User: How does a small binder grip a surface that mixes exposed tryptophan, methionine and leucine with a cluster of positive charges? The site is on mouse prolactin-3B1, and the binder has 94 residues.

Target: LPNYRLPTESLYQRVIVVSHNAHDLASKAFMEFEMKFGRTAWTYGLMLSPCHTAAILTPENSEQVHQTTSEDLLKVSITILQAWEEPLKHMVAAVAALPHVPDTLLSRTKELEERIQGLLEGLKIIFNRVYPGAVASDYTFWSAWSDLQSSDESTKNSALRTLWRCVRRDTHKVDNYLKVLKCRDVHNNNC

Starting binder: SILEEIDEMEKFVDEHFKGDPEAYKDLKRFIKKLRELAEKYSPEEQAEILMKFVFGEDKGEGAFFAPFQDDFRQTSENFDDMFALASHLLRLLQ

Modelled complex:
């Protein structure tokens, strides 16, 4: 039977809406977490733990993005999102276990997990349609969650803060790459 | 005071970022902008402007932090440092 499929433009529009929403959720949840559970030692923020996604080489500015092929931009976006599947489950659990956690923080964290999962699924559909037979890189590593289970509240909050900082940055990266992909491959740079 | 905190931020950046000239230059420019914010606006206005910066809601040529709000700059590690500085001041203003 014929399979009636959404146009590729419609798929890009849908994933861009989801990516905007995911980045907005990540930003608001991070700020809400900082204001409720942050510490007064400001130098903490400037001596940052590396993100678990730092090993994923990404274009870091407009010139590098424009020098990156559409296939590679889509691949790296999928790789980034795959790297967040497991950590987000642990973040939801850790946030739920916080003392006096605001309902909005917990709901935003759960919604972010849902948005990331949906975004990853949508990007895989686009990738398989546009690059049939190509294989996206598989990224599965996230080594330890013991700091999120620490009985020391400071250790747990520091681990959460690092994850929130990193997911905000990574959702922004993916959102930017998707905007470039749509502009380049759907609108012929007419944006 | 907010200005005393900004002085401590600059001291920290001078002490710890000299080995990364691009980060150092960017952070010094950002700290200068934070000082301008503190000198020019009331605490309530400072908090509102900082909040818009952190959420990326104040974009455009007239935005106070416009030089720092390019989408790709906001994904760099330099932006994470700027975000940390802005967040600290916002916490103090609360």
């Amino acid at each position: 039977l014929p399979n009636y499929r959404l146009p590729t433009e419609s798929l890009y529009q849908r994933v861009i809406v989801v990516s905007h929403n995911a980045h907005d959720l990540a930003s608001k949840a991070f700020m809400e977490f900082e204001m409720k559970f942050g510490r007064t030692a400001w130098t903490y923020g400037l001596m940052l733990s590396p993100c678990h996604t730092a090993a994923i080489l990404t274009p870091e500015n407009s010139e590098q993005v424009h020098q990156t092929t559409s296939e590679d931009l889509l691949k790296v976006s999928i790789t980034i999102l795959q790297a967040w599947e497991e950590p987000l489950k642990h973040m939801v659990a850790a946030v739920a276990a916080l003392p006096h956690v605001p309902d909005t923080l917990l709901s935003r964290t759960k919604e972010l997990e849902e948005r990331i999962q949906g975004l990853l699924e949508g990007l895989k559909i686009i990738f398989n349609r546009v690059y049939p037979g190509a294989v996206a890189s598989d990224y599965t590593f996230w080594s330890a969650w013991s700091d999120l289970q620490s009985s020391d509240e400071s250790t747990k909050n520091s681990a959460l803060r690092t994850l929130w900082r990193c997911v905000r940055r990574d959702t922004h990266k993916v959102d930017n790459y998707l905007k470039v992909l749509k502009c380049r491959d759907v609108h012929n740079n007419n944006c | 005071s907010i200005l005393e905190e900004i002085d401590e931020m600059e001291k920290f950046v001078d002490e710890h970022f000299k080995g990364d000239p691009e980060a150092y230059k960017d952070l010094k420019r950002f700290i200068k902008k934070l000082r301008e914010l503190a000198e020019k606006y009331s605490p309530e206005e400072q908090a509102e402007i900082l909040m818009k910066f952190v959420f990326g809601e104040d974009k455009g040529e007239g935005a106070f932090f416009a030089p720092f709000q390019d989408d790709f700059r906001q994904t760099s590690e330099n932006f994470d440092d700027m975000f940390a500085l802005a967040s600290h001041l916002l916490r103090l203003l609360q």

Advisor: In principle, it must cover greasy side chains while leaving charges with partners or water. All structures and outcomes here are computed, not measured.

User: I'll name binder changes and the target residues they touch, with the best design so far as the template. First come threonine 75 to aspartate and phenylalanine 83 to leucine. The threonine touches His172 and Lys173, the phenylalanine Phe30, Met31 and Arg168.

Advisor: This ranks about the same, so the template stays. The aspartate hydrogen-bonds to His172 and Asn176, but the leucine loses Met31 and salt bridges elsewhere disappear, perhaps cancelling the gain.

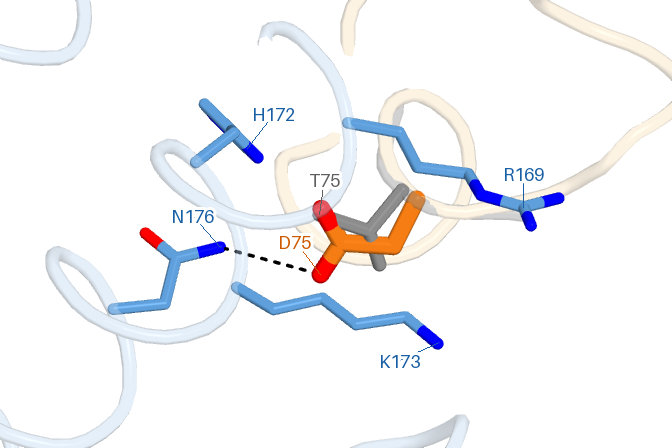
Threonine 75 to aspartate near His172 and Asn176, with the old side chain gray, the new orange and target residues blue. Only one of the repeated predictions is pictured each time, with dashes for its possible hydrogen bonds; the text follows the consensus of the predictions, so the two can differ.

User: What about phenylalanine 55 to leucine, aspartate 81 to arginine and glutamine 94 to asparagine? The ring meets Ser27, Lys28 and Met31, the aspartate Leu46, the glutamine Met35.

Advisor: Predicted affinity is far higher, and all three enter the template. The leucine and asparagine keep those partners, while the arginine hydrogen-bonds to Leu46's backbone and reaches Leu48. Its length may help, though no change is isolated.

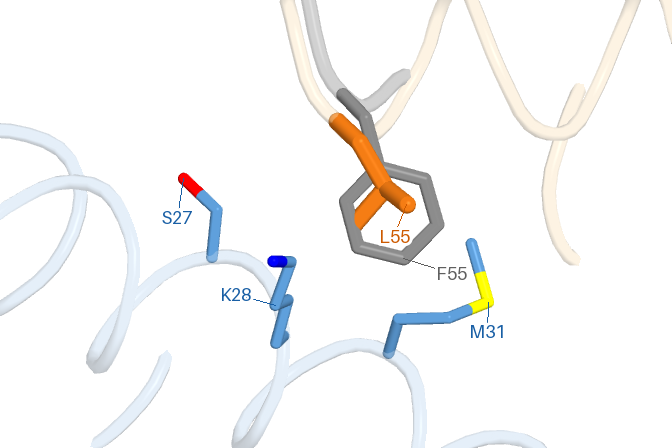
Phenylalanine 55 to leucine beside target Ser27, Lys28 and Met31.

User: Next are threonine 75 to glycine, by His172 and Lys173, and arginine 81 to lysine, by Leu46 and Leu48.

Advisor: The pair ranks far worse. Glycine trades its packing for a backbone hydrogen bond to Arg169, and lysine merely rests on Leu46. Positive charge alone may be insufficient at 81.

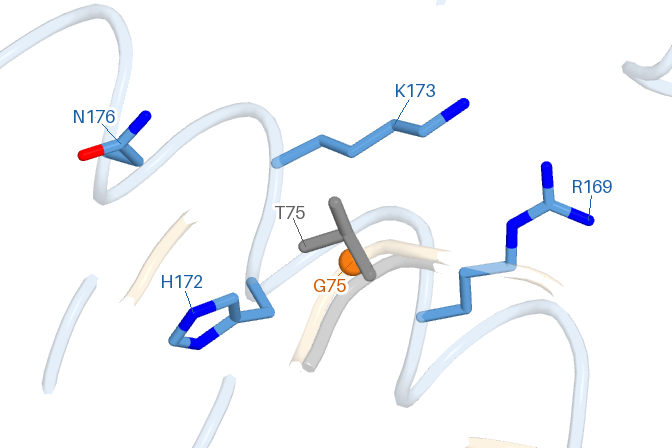
Threonine 75 to glycine near target Arg169, His172 and Lys173.

User: And phenylalanine 72 to histidine, leucine 85 to tryptophan and serine 87 to isoleucine? The phenylalanine covers Asn61, Ser62, Val65 and Asn176, the leucine Trp42 and Leu46; the serine grazes Met35.

Advisor: That step ranks far lower. Isoleucine reaches Phe30, Met31 and Glu34, but histidine loses Val65 and Asn176, and tryptophan turns to Tyr44. The binder's first helix loses contacts with Trp42, possibly through crowding.

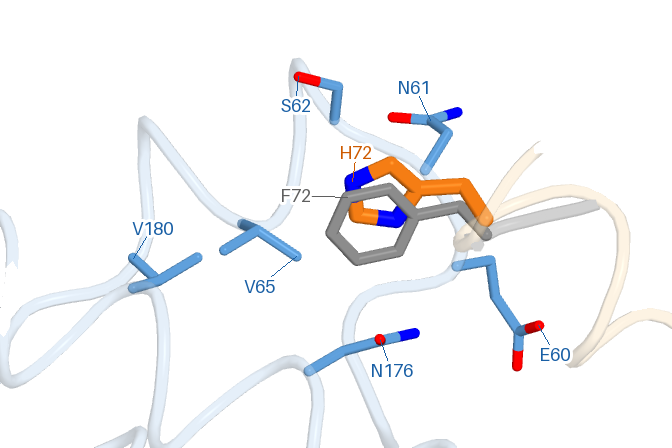
Phenylalanine 72 to histidine near target Asn61, Ser62 and Val65.

User: Consider valine 54 to tyrosine, aspartate 71 to threonine and glutamine 74 to tyrosine. The valine touches Met31, the aspartate His172, Asn176 and Lys179, the glutamine Arg168 and His172.

Advisor: Predicted affinity is much lower, and the binder shifts position. Its Tyr54 gains hydrogen bonds, but Thr71 has no lasting partner. Tyr74 occupies the target's Asn61 and Ser62 patch, apparently displacing the binder's Phe72.

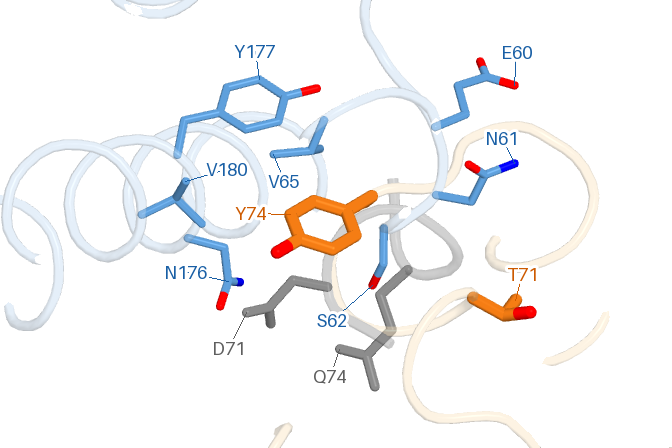
Glutamine 74 to tyrosine and aspartate 71 to threonine near target Asn61 and Asn176, with the old binder overlaid on the new pose.

User: How do aspartate 80 to tyrosine and phenylalanine 83 to glycine fare? The acid pairs with Arg165, Arg168 and Arg169; the ring touches Phe30 and Arg168.

Advisor: They rank worse. Tyrosine lies against those arginines and Phe30, while glycine loses steady contact. Packing probably cannot replace the salt bridges, though either change could be responsible.

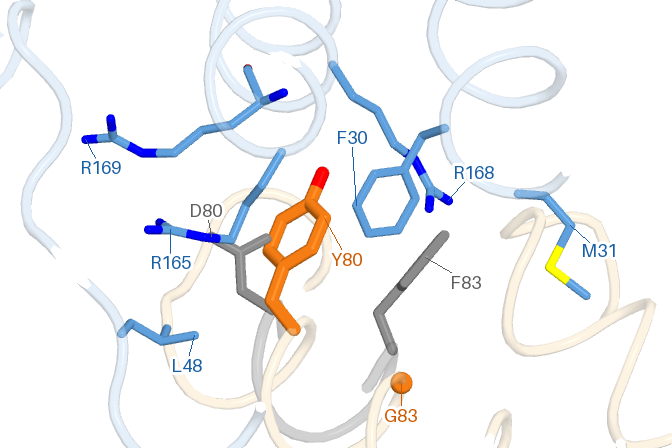
Aspartate 80 to tyrosine and phenylalanine 83 to glycine near target Phe30, Arg165 and Arg168.

User: Take phenylalanine 12 to tyrosine, threonine 75 to serine and asparagine 94 to glutamine. The ring meets Trp42, Thr43, Leu46 and Met47, the threonine His172 and Lys173, the asparagine Met35.

Advisor: The ranking hardly moves, and the template stands. Tyrosine loses Met47, serine hydrogen-bonds to Arg169 and His172, and glutamine keeps Met35. These conservative swaps may balance out.

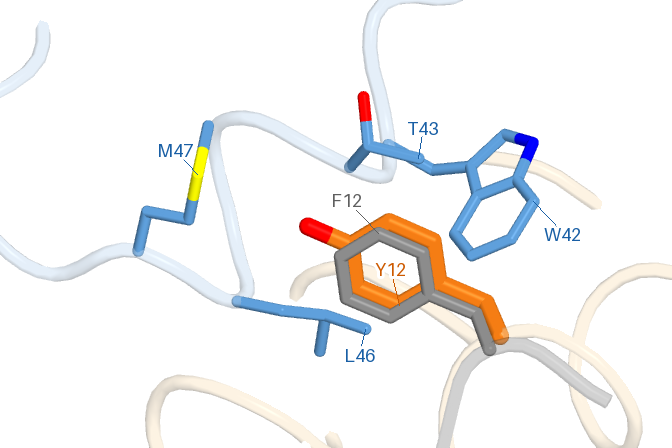
Phenylalanine 12 to tyrosine beside target Trp42, Leu46 and Met47.

User: What of leucine 55 to methionine, at Ser27, Lys28 and Met31, with threonine 75 to phenylalanine, at His172 and Lys173?

Advisor: Together they rank far lower. Methionine loses Ser27, and although the ring adds Asn176, contacts with the target's Met47 vanish. Extra bulk in the loop might disturb the wider fit.

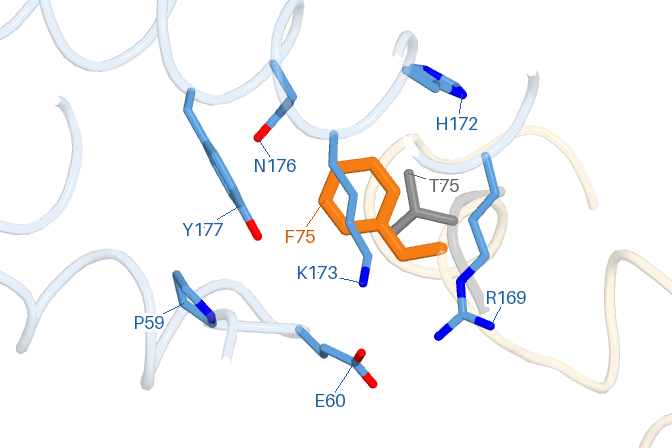
Threonine 75 to phenylalanine near target His172, Lys173 and Asn176.

User: And leucine 85 to phenylalanine, against Trp42 and Leu46, with asparagine 94 to glutamine, against Met35?

Advisor: Predicted affinity is lower. Both keep their partners, but the binder's Phe12 and Phe17 lose the target's Met47, suggesting that the larger ring crowds its neighbours.

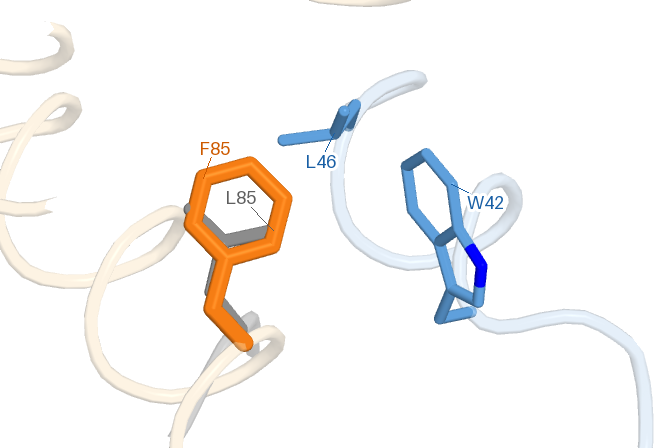
Leucine 85 to phenylalanine beside target Trp42 and Leu46.

User: What does phenylalanine 79 to tyrosine do? That ring rests on Arg168.

Advisor: It ranks slightly higher and joins the template. Tyrosine also rests on Arg168, so the contacts don't explain the gain.

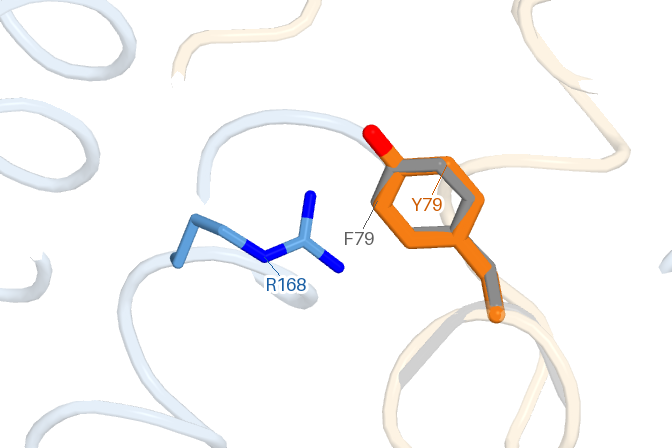
Phenylalanine 79 to tyrosine beside target Arg168.

User: Now leucine 55 to methionine, phenylalanine 72 to histidine and glutamate 77 to valine. The leucine meets Ser27, Lys28 and Met31, the ring the Val65 patch, the glutamate Leu48.

Advisor: This step ranks much worse. Methionine keeps only Met31, histidine only Asn61 and Ser62, and valine just brushes the target. Thinner packing is the likely cause.

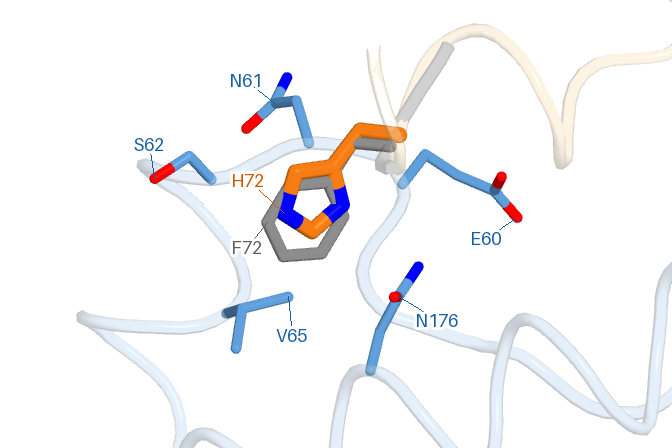
Phenylalanine 72 to histidine near target Ser62, Val65 and Asn176.

User: How about glutamate 8 to phenylalanine, tyrosine 79 to glutamate and arginine 81 to valine? The glutamate skims Trp42, the tyrosine touches Arg168, the arginine Leu46 and Leu48.

Advisor: It ranks far lower, and the binder sits differently. Position 79 gains a salt bridge to Arg168, but valine loses the bond to Leu46, and the first helix, new ring included, moves from Trp42 toward Tyr44. Those losses probably dominate.

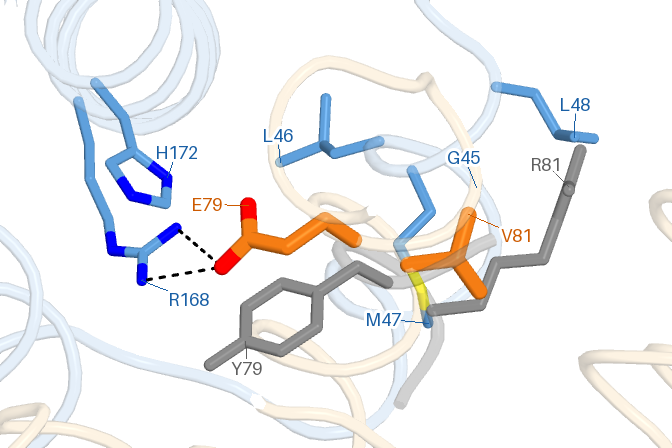
Arginine 81 to valine and tyrosine 79 to glutamate near target Leu46 and Arg168.

User: Then phenylalanine 72 to leucine, glutamine 74 to glutamate and threonine 75 to glutamine? The ring covers the Val65 patch; the others both touch His172.

Advisor: Predicted affinity is far lower. Glutamate adds a hydrogen bond to His172 and glutamine keeps threonine's partners, but leucine misses Val65 and Asn176, as histidine does. That patch seems to need phenylalanine's reach.

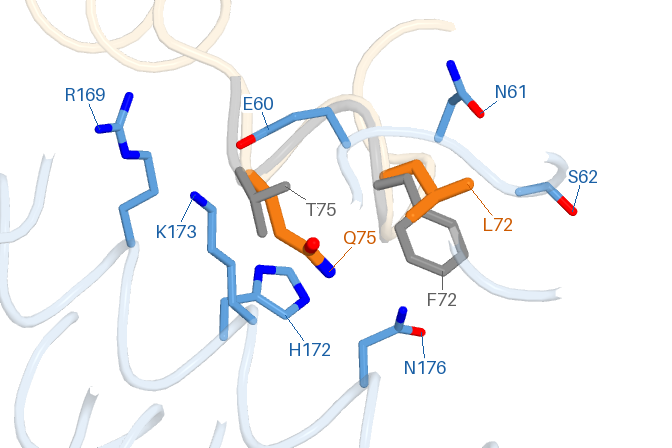
Phenylalanine 72 to leucine and threonine 75 to glutamine near target Asn61, His172 and Asn176.

User: What follows from methionine 51 to threonine and serine 87 to phenylalanine? The methionine touches Met31; the serine scarcely reaches Met35.

Advisor: The pair ranks slightly better and is carried forward. Threonine keeps Met31, and the ring covers Phe30, Met31 and Glu34, plausibly burying greasy surface. Isoleucine reaches the same residues in an earlier, losing step, where accompanying changes may mask any benefit.

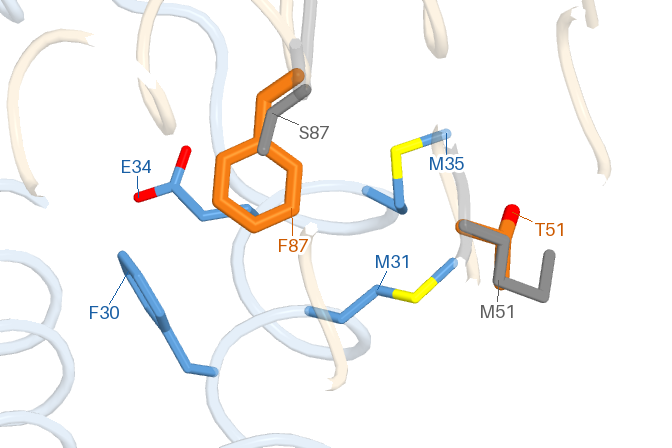
Serine 87 to phenylalanine and methionine 51 to threonine near target Phe30, Met31 and Glu34.

User: And phenylalanine 83 to leucine alone? The ring now touches only Arg168.

Advisor: This ranks higher and becomes the template. Leucine keeps Arg168, which the binder's Tyr79 regains. With a ring now at 87, a smaller neighbour may fit better, a context missing from the first step.

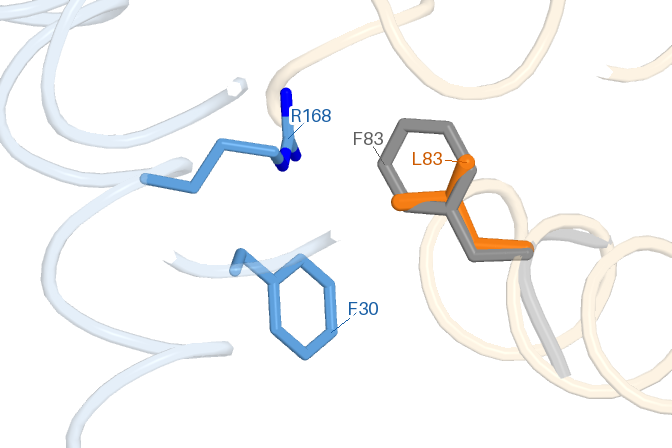
Phenylalanine 83 to leucine beside target Phe30 and Arg168.

User: Next, methionine 9 to leucine, on Trp42, with leucine 83 to tyrosine, on Arg168?

Advisor: That ranks lower. Both keep their partners, and tyrosine hydrogen-bonds to Arg168, yet the binder's Tyr79 loses that arginine and its Asp80 loses a salt bridge to Arg169. Crowding at 83 is again plausible.

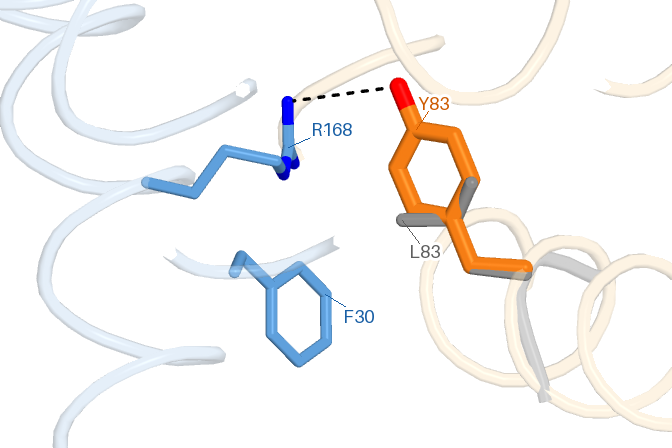
Leucine 83 to tyrosine beside target Phe30 and Arg168.

User: What about glutamate 77 to threonine, where the glutamate leans on Leu48?

Advisor: Predicted affinity is essentially unchanged, so the template stays. Threonine hydrogen-bonds to Arg169 instead, apparently an even trade.

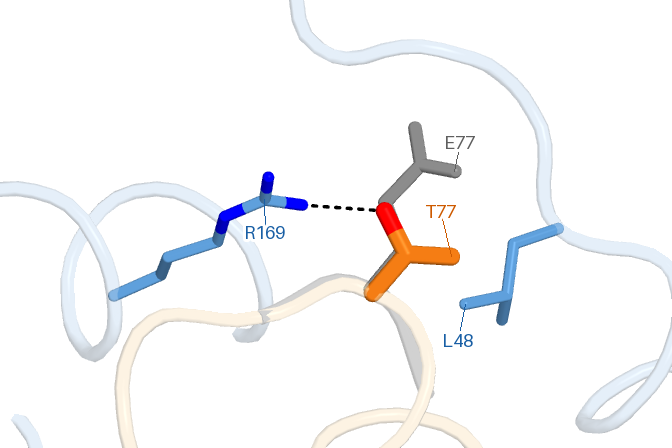
Glutamate 77 to threonine near target Leu48 and Arg169.

User: Which design ranks best overall?

Advisor: The current template, which ranks far above the start and has a confidently predicted interface. It carries Thr51, Leu55, Tyr79, Arg81, Leu83, Phe87 and Asn94.

Its sequence: SILEEIDEMEKFVDEHFKGDPEAYKDLKRFIKKLRELAEKYSPEEQAEILTKFVLGEDKGEGAFFAPFQDDFRQTSENYDRMLALAFHLLRLLN

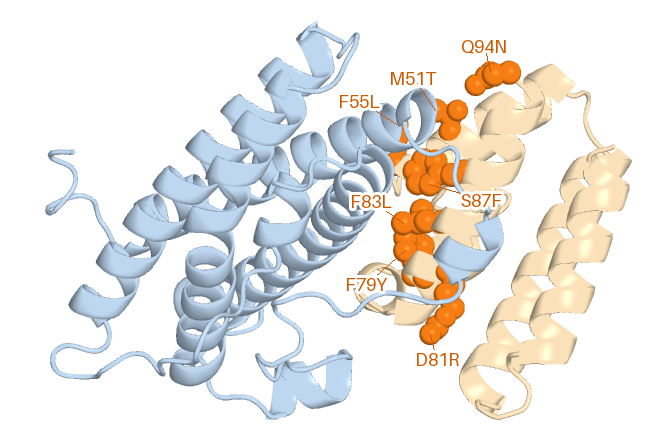
The final complex, target pale blue and binder pale orange, with side chains that differ from the start as orange spheres.

User: So what does this target want from a binder?

Advisor: The predictions favor hydrophobic cover around a charged centre, though many positions change only in combination. Binder Phe12 and Leu85 cover the target's Trp42 and Leu46, binder Leu55 and Phe87 cover its Met31, and a phenylalanine at 72 spans its Val65 and Asn176. Aspartates at 71 and 80 pair with the target's Lys179 and arginine cluster, respectively, while arginine at 81 reaches Leu46's backbone. Beside the target's Arg168, tyrosine is slightly preferred at 79, and leucine at 83 once 87 is aromatic.

The predictions disfavor designs that shrink 72, remove those aspartates, replace the arginine at 81, put methionine at 55, or add rings at 74, 75 or 85. Extra hydrogen bonds alone do not assure a higher rank.